# Engineering a nanobody against an Apibacter protein

The target was the polyketide cyclase / dehydrase and lipid transport protein from Apibacter.

Target sequence: MNIKGEKILVNKSAEDIYTLASQPSEFKKFMPENIDKFDADEDGFVFALKGMPEIALKMKERIPFSKIILSSAKETLNFDLSLLIEKMTENSCEVQFTFDGKFNMFISAMVEKPLKNLIQSLTEGITKIS

Starting nanobody, numbered sequentially rather than by an antibody scheme: QVQLQESGGGLVQPGGSLRLSCAASGFIFVLFEMSWVRQAPGEGREWVSSIDAFTDATYYADSVKGRFTIARDNVKNTLYLLMDSLKSDDTAVYYCARSNSTDDRPRYDYWGQGTQVTVSS

Predicted structure:
């Protein structure tokens, strides 16, 4: 399963977006308002959407000013959430959230719409910070 | 609202079999680890079996391994426990429980009301 969010121009430098998104606590600012739970530490964060389980994410990879990958903290849950950052000017960048998960066809069908909505909310949230 | 309702308990002789069911509603069933937990009279709750949310991997307590089978039907939102070769020590109230844990330690946020299983000659 693969979901690509909208590629969006933000009026913040690539460095500023990377610095914010490298801090797990800052992800609360990107979350939809219907979030039931959000807790963060140095290594990642936990959140919950209504009707869905708590999901713990941890930082998997950081490529300075370009890419941040978070993965599930639970070993049996195999997915990545990525933020891609492309510098446009000194004061602007393009950002894109993507989701990659190894789910069977039944699970993929059940979670596709909620995950697309989450990706859209994260995209809208990161643009509102500018 | 989350609801879990067990059924299928009863009186059975040693060596017999039962199938327990747990009807689930009010949440996206496939996304949750589900467990069976039992409580014998005068004792604490004992984990019996779990089925993982995404892999459907199954796990069993040593006391039931090889005799019990956990399964789920994600279309009917129903959890099952097939119990074979029942012993008097299996006498307990059996609970369906939903896990909502972000690590490997079991944390149960919702429980059914339980179904009595009695193994007696």
């Amino acid at each position: 399963m693969n979901i690509k969010g909208e590629k969006i121009l933000v009026n913040k430098s690539a460095e500023d977006i990377y610095t914010l998104a490298s801090q797990p606590s800052e992800f609360k600012k990107f979350m939809p308002e219907n979030i039931d739970k959000f807790d963060a530490d140095e290594d990642g964060f936990v959140f919950a959407l209504k009707g869905m389980p708590e999901i713990a994410l941890k930082m998997k990879e950081r490529i300075p000013f370009s890419k941040i990958i978070l993965s599930s903290a639970k070993e049996t849950l195999n997915f990545d959430l990525s933020l891609l950052i492309e510098k446009m000017t000194e004061n602007s960048c393009e950002v894109q959230f993507t989701f990659d998960g190894k789910f069977n066809m039944f699970i993929s069908a059940m979670v596709e719409k909620p995950l697309k909505n989450l990706i859209q909310s994260l995209t809208e949230g990161i643009t509102k910070i500018s | 609202q989350v609801q879990l309702q067990e059924s299928g308990g009863g009186l059975v002789q040693p060596g017999g079999s039962l199938r327990l069911s747990c009807a689930a509603s009010g949440f996206i069933f496939v996304l949750f680890e589900m467990s069976w937990v039992r409580q014998a009279p005068g004792e604490g709750r004992e984990w019996v079996s779990s089925i993982d949310a995404f892999t459907d991997a199954t796990y069993y307590a040593d006391s039931v391994k090889g005799r019990f089978t956990i399964a789920r039907d994600n279309v009917k939102n129903t959890l099952y426990l097939l119990m074979d070769s029942l012993k008097s020590d299996d006498t307990a109230v059996y609970y369906c429980a939903r896990s909502n844990s972000t690590d490997d330690r079991p944390r149960y946020d919702y429980w059914g009301q339980g179904t009595q299983v009695t193994v007696s000659s």

Every structure and binding outcome described here came from computation, not from experiment.

## Mutant 1

Changing F to L at position 54 in the nanobody's CDR2 loop and S to D at position 101 in CDR3 gave a mutant that scored above the starting design. F54 had rested against target L77, F103 and I107, whereas the smaller leucine met T76 and I107. At 101, a glancing contact with target K74 became a backbone hydrogen bond.

The nanobody also shifted, bringing its I28 onto target M110 and taking its N100 away from target E54. Neither replacement could be credited alone. Both were kept, and this mutant became the reference, the best design so far.

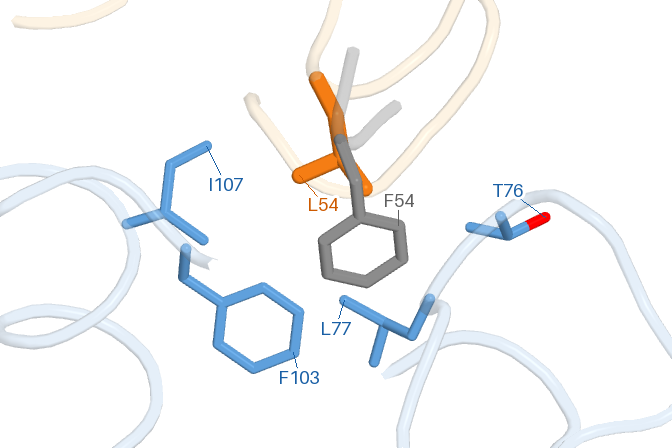
F to L at position 54 near target T76, L77, F103 and I107, with the old side chain gray, the new one orange and target residues blue. The close-ups each come from a single predicted structure, whose polar contacts are dashed; a bond that most other predictions lack is treated as absent in the text.

## Mutant 2

Two CDR1 replacements, I to L at position 28 and F to L at position 32, scored far below the reference. I28 had touched target M110 and shared a backbone hydrogen bond with target G51, while F32 had lain against target M52 and P53. The mutant could not be placed reliably. Both positions stayed hydrophobic, suggesting that shape mattered at one or both.

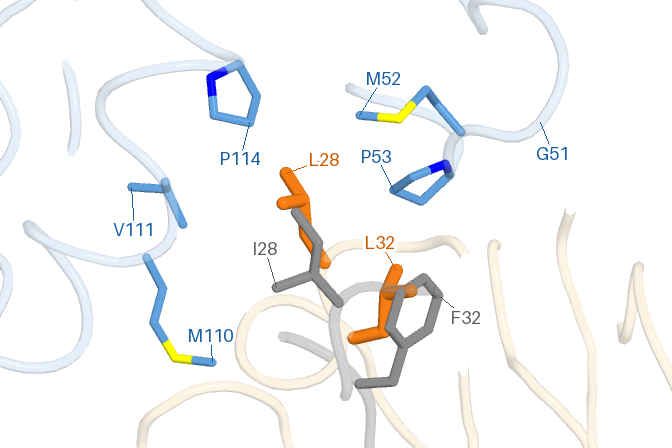
I to L at position 28 and F to L at position 32, with target G51, M52, P53 and M110.

## Mutant 3

This mutant combined I to M at position 28, N to D at position 100 and D to S at position 101. It was expected to be a much weaker binder. The replacements altered the residues meeting target G51, M110 and K74, although nanobody N100 had no consistent partner. Without a dependable model of the complex, the cause remained open.

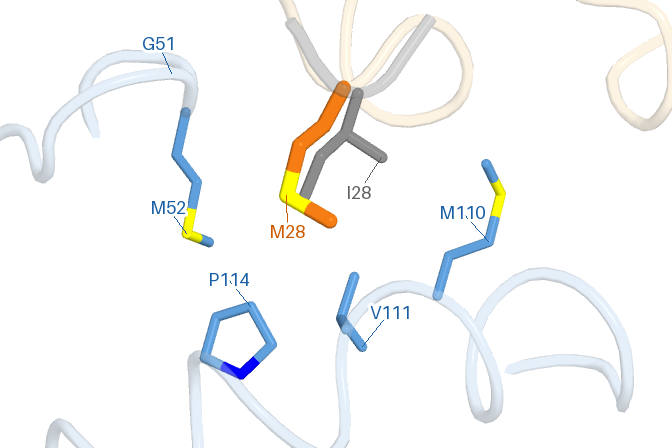
I to M at position 28, with target G51, M110 and P114.

## Mutant 4

With A to I at position 57 in CDR2 and T to M at position 102 in CDR3, the nanobody scored below the reference. A57 had made no lasting contact, but T102 had both touched target E54 and hydrogen-bonded to it. Losing the threonine hydroxyl may have been costly in this arrangement, though the mutant's placement was too uncertain to tell.

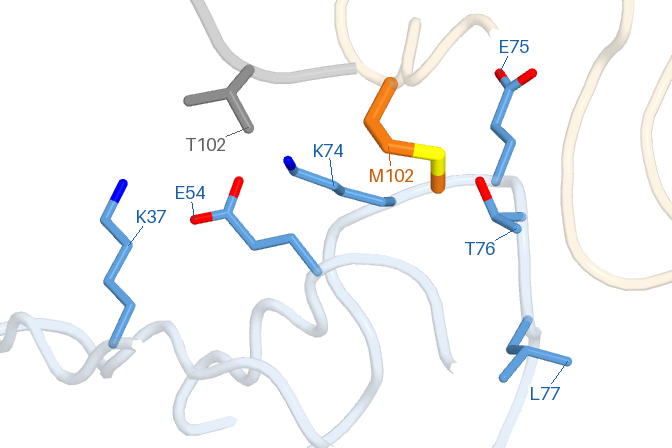
T to M at position 102, overlaid on the reference pose, with target E54, K74 and L77.

## Mutant 5

The replacements I to L at position 28, V to T at position 30 and R to Y at position 105 together scored far below the reference. V30 in CDR1 had sat against target F106 and I107, a nonpolar surface that might disfavor threonine's hydroxyl. Tyrosine at 105 removed a positive charge near target K37, but any benefit was hidden. No reliable complex emerged, and the change at 28, beside target M110, could also have contributed.

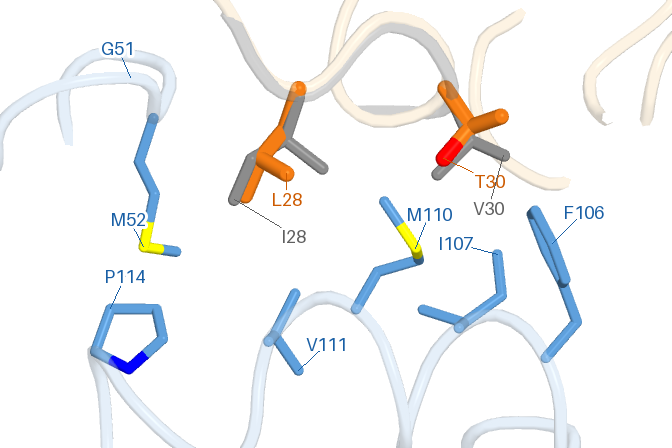
I to L at position 28 and V to T at position 30, overlaid on the reference pose, with target F106, I107 and M110.

## Mutant 6

This mutant carried E to P at position 33, D to S at position 101 and T to M at position 102. It was expected to be a stronger binder and became the reference. Where T102 had engaged target E54, M102 reached target P53 and L77 while its backbone hydrogen-bonded to E54 and K74. A long, flexible, nonpolar side chain plausibly suited that patch. The restored S101 only grazed the target, and position 33 in CDR1 had no steady partner before or after.

The pose shifted too. Nanobody D52 gained a salt bridge to target K74, L54 reached target F103, and I28 left target G51 and M110 for P114. Since M102 had also appeared in the lower-scoring mutant 4, its value probably depended on the accompanying replacements.

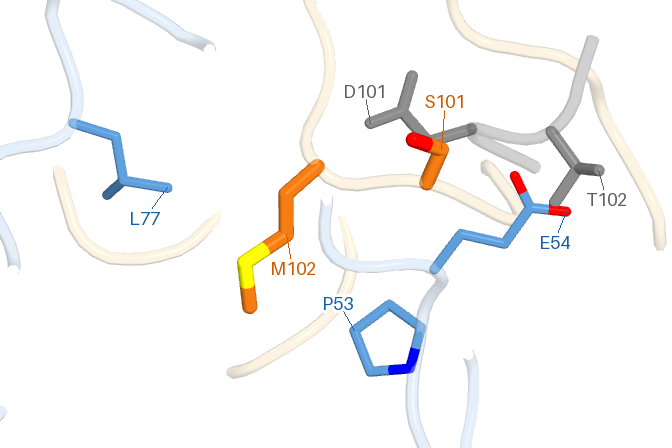
T to M at position 102 and D to S at position 101, with the old binder overlaid on the new pose beside target P53, E54 and L77.

## Mutant 7

Pairing V to A at position 30 with D to N at position 52 put the score far below the reference. V30 had fitted against target I107, M110 and V111, and D52 had paired with target K74. Alanine offered less nonpolar surface and asparagine lacked the negative charge. Either loss could have mattered, but no trustworthy pose was available to distinguish them.

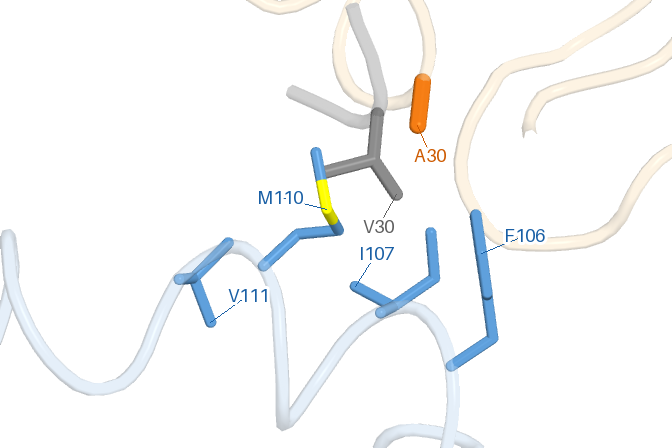
V to A at position 30, with target I107, M110 and V111.

## Mutant 8

A single replacement, S to A at position 101, scored about level with the reference. Serine had skimmed target P53 and E54, and alanine settled against E54. The hydroxyl therefore seemed dispensable, but the reference kept its serine.

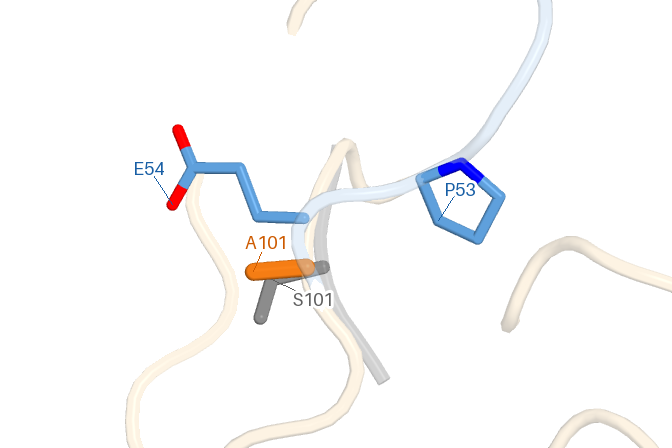
S to A at position 101, with target P53 and E54.

## Mutant 9

Combining L to I at position 54, T to W at position 55 and M to K at position 102 was expected to give a much weaker binder. L54 had contacted target L77 and F103, with T55 just brushing target T76 and L77. Lysine put a charge where methionine had met the nonpolar target P53 and L77, and tryptophan added considerable bulk. Both were plausible liabilities, but the mutant could not be positioned with confidence.

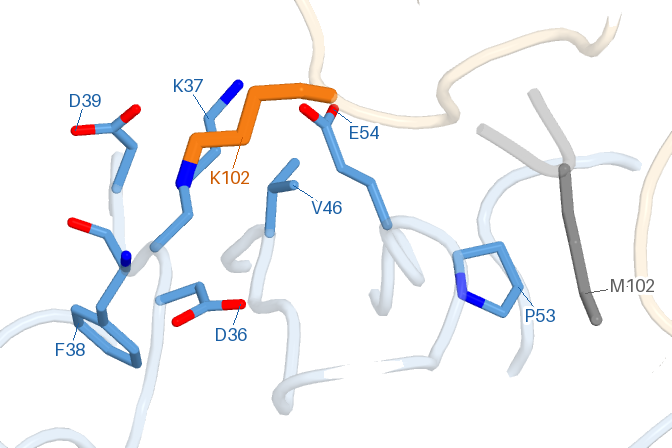
M to K at position 102, overlaid on the reference pose, with target K37, P53 and E54.

## Mutant 10

Changing T to M at position 55 left the score essentially unchanged. Like threonine, methionine only grazed target T76 and L77, though it also reached N78. Nanobody D52 added a hydrogen bond to target T76. The extra length apparently found little to bury against, and the replacement was not kept.

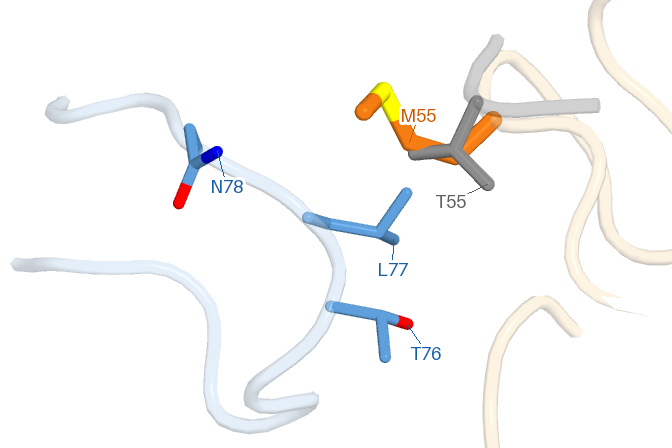
T to M at position 55, with target T76, L77 and N78.

## Mutant 11

The mutant with I to M at position 28, N to S at position 100 and M to V at position 102 scored below the reference. Residue 28 still met target P114, but S100 lacked the backbone hydrogen bond that N100 had made to target E54. V102 lay against target E54 and A56 instead of P53 and L77, and nanobody D104 lost its salt bridge to target K74. These CDR3 losses probably outweighed the closer packing gained by nanobody T55.

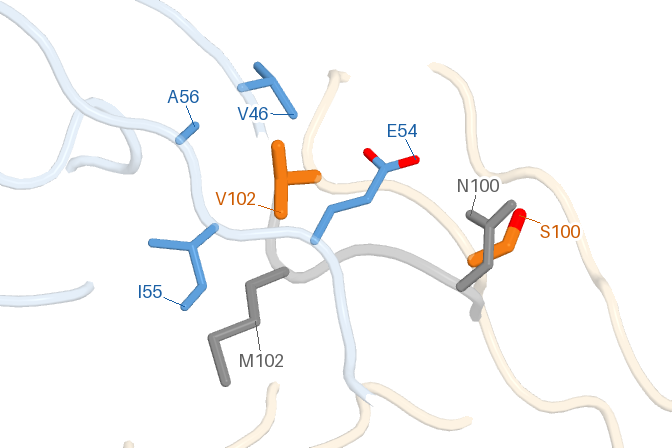
M to V at position 102 and N to S at position 100, with the old binder overlaid on the new pose beside target E54 and A56.

## Mutant 12

After F to E at position 32 and L to I at position 54, the nanobody scored far below the reference. Glutamate put a charge where an aromatic ring had covered target M52 and P53, a likely penalty because burying a carboxylate strips away its water. Isoleucine changed the branching beside target L77 and F103. No dependable structure separated the two effects.

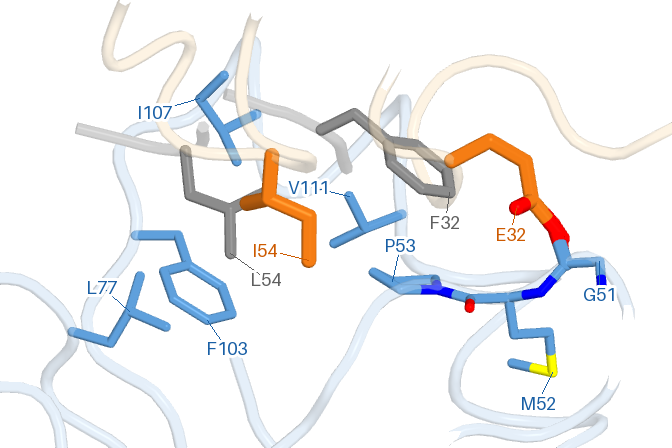
L to I at position 54 and F to E at position 32, with target M52, P53, L77 and F103.

## Mutant 13

Three replacements, I to V at position 28, L to I at position 54 and T to V at position 55, roughly matched the reference and were not carried forward. V28 retained target P114, I54 retained target L77 and F103, and V55 leaned on target T76. This tolerance of I54 suggested that its companion replacements had caused the steep drops in mutants 9 and 12.

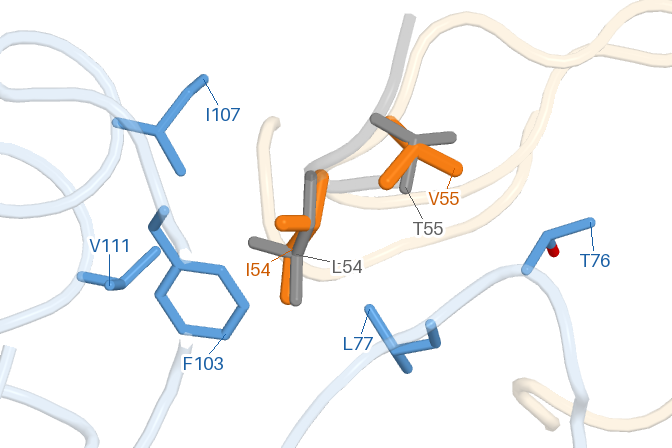
L to I at position 54 and T to V at position 55, with target T76, L77 and F103.

## Mutant 14

On its own, A to I at position 57 was expected to make a stronger binder, and this mutant became the reference. Alanine had lacked a steady contact, whereas isoleucine reached target T76, and nearby nanobody T55 closed onto target L77. The added nonpolar surface probably extended CDR2 packing. The same replacement had been part of mutant 4, showing how a combination on a different background could conceal a useful change.

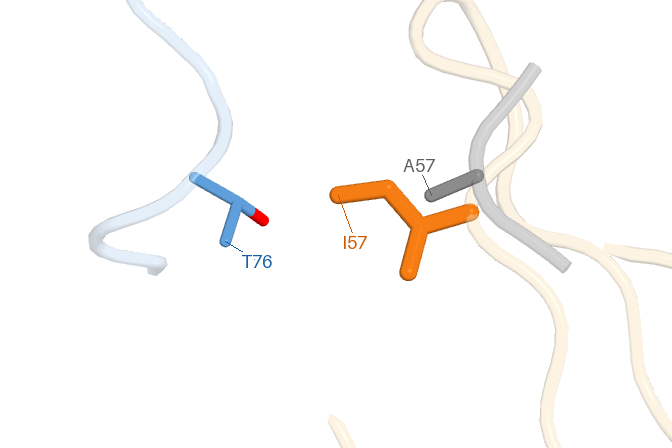
A to I at position 57, with target T76.

## Mutant 15

The replacement Y to N at position 59 in CDR2 scored on a par with the reference. Tyrosine had only brushed target K74, and asparagine made no consistent contact. The ring apparently contributed little, and the reference stayed unchanged.

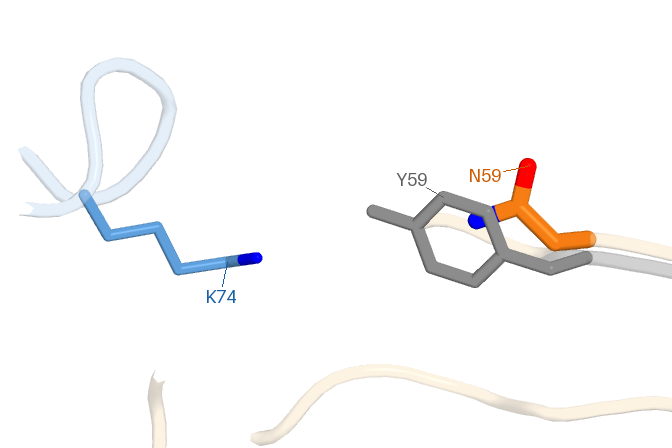
Y to N at position 59, with target K74.

## Mutant 16

This mutant joined Y to V at position 59, N to D at position 100 and R to Q at position 107. It was expected to be a weaker binder. R107 in CDR3 had formed a salt bridge with target E54 despite lying near the positive target K37, whereas Q107, like V59, had no steady partner. D100 kept the backbone hydrogen bond to target E54 but brought a negative charge toward it. Poorer charge pairing was a reasonable, though unisolated, explanation.

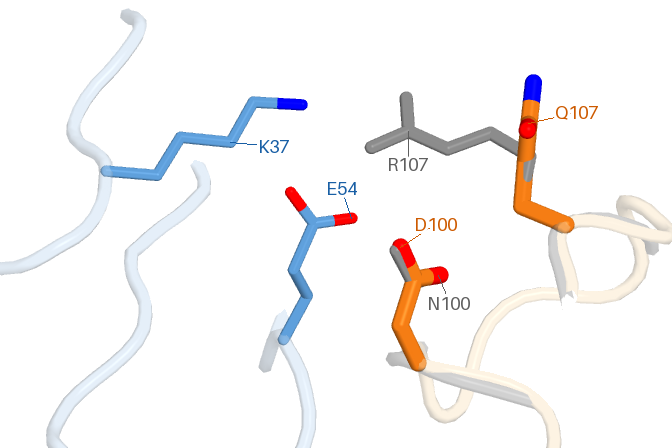
N to D at position 100 and R to Q at position 107, with target K37 and E54.

## Mutant 17

With only V to I at position 30, the nanobody scored below the reference. Valine had contacted target M110 and V111, while isoleucine met I107 and M110. Nanobody T55 lost contact with target L77, and framework N74 with target M110. One extra carbon may have nudged the nanobody out of a close fit on this helix.

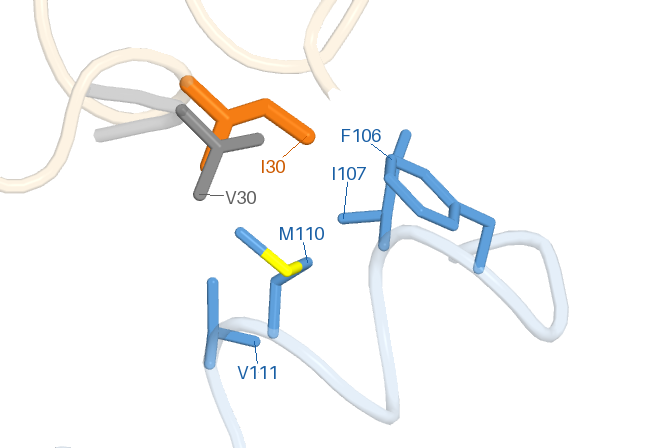
V to I at position 30, with target I107, M110 and V111.

## Mutant 18

Together, D to L at position 52, L to F at position 54 and R to H at position 107 scored far below the reference. They removed the side chains that had formed salt bridges with target K74 and E54, and put a ring where leucine had fitted among target L77, F103 and I107. Lost charge pairing or crowding could have been responsible, but no reliable complex was obtained.

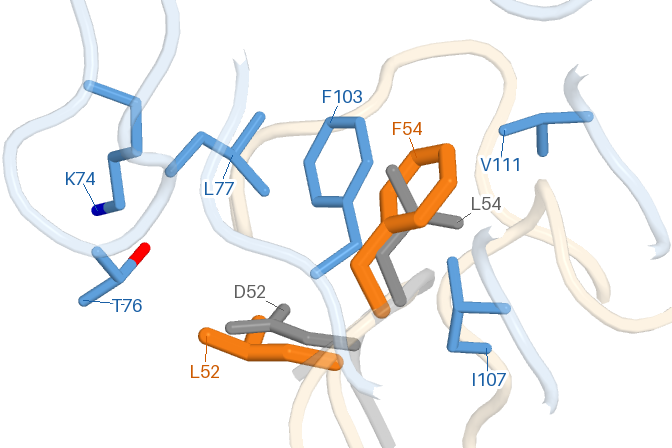
L to F at position 54 and D to L at position 52, with target K74, L77, F103 and I107.

## The final design

Mutant 14 was the best overall. It carried E to P at position 33, F to L at position 54, A to I at position 57 and T to M at position 102, with position 101 back at serine. It scored far above the starting nanobody, and its interface was predicted with moderate confidence.

Final sequence: QVQLQESGGGLVQPGGSLRLSCAASGFIFVLFPMSWVRQAPGEGREWVSSIDALTDITYYADSVKGRFTIARDNVKNTLYLLMDSLKSDDTAVYYCARSNSMDDRPRYDYWGQGTQVTVSS

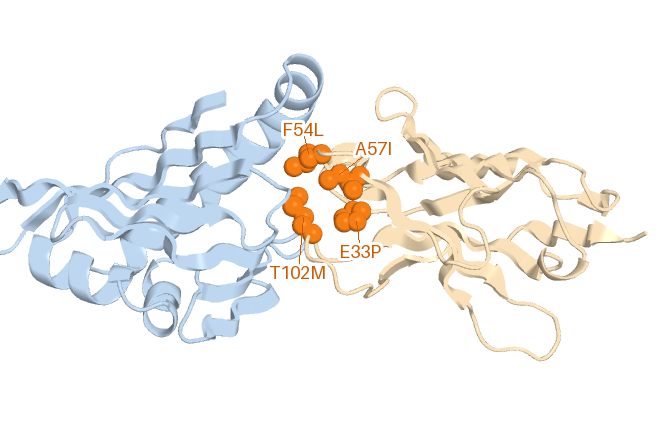
The whole final complex, with the target pale blue, the nanobody pale orange and side chains that differ from the start as orange spheres.

## What this target wants from a binder

The predictions favored closely fitting nonpolar side chains in all three nanobody loops. In CDR1, V30 sat on target M110 and V111, L31 and F32 covered target M52 and P53, and isoleucine or valine at 28 met target P114. In CDR2, leucine or isoleucine at 54 suited target L77 and F103, while I57, the only improvement shown by a single replacement, reached target T76. In CDR3, M102 spanned target P53 and L77 when accompanied by nanobody P33 and S101.

Around this packing, the favored model paired opposite charges: nanobody D52 and D104 with target K74, and nanobody R107 with target E54. The nanobody backbone at 100 and 102 also hydrogen-bonded to that glutamate. Positions 55, 59 and 101 tolerated some variation.

The predictions argued against enlarging nanobody V30 to isoleucine. Less directly, because the evidence came from combined replacements, they also disfavored a smaller or polar residue at 30, losing the ring at 32, a short or charged side chain at 102, and removing the charges at 52 and 107.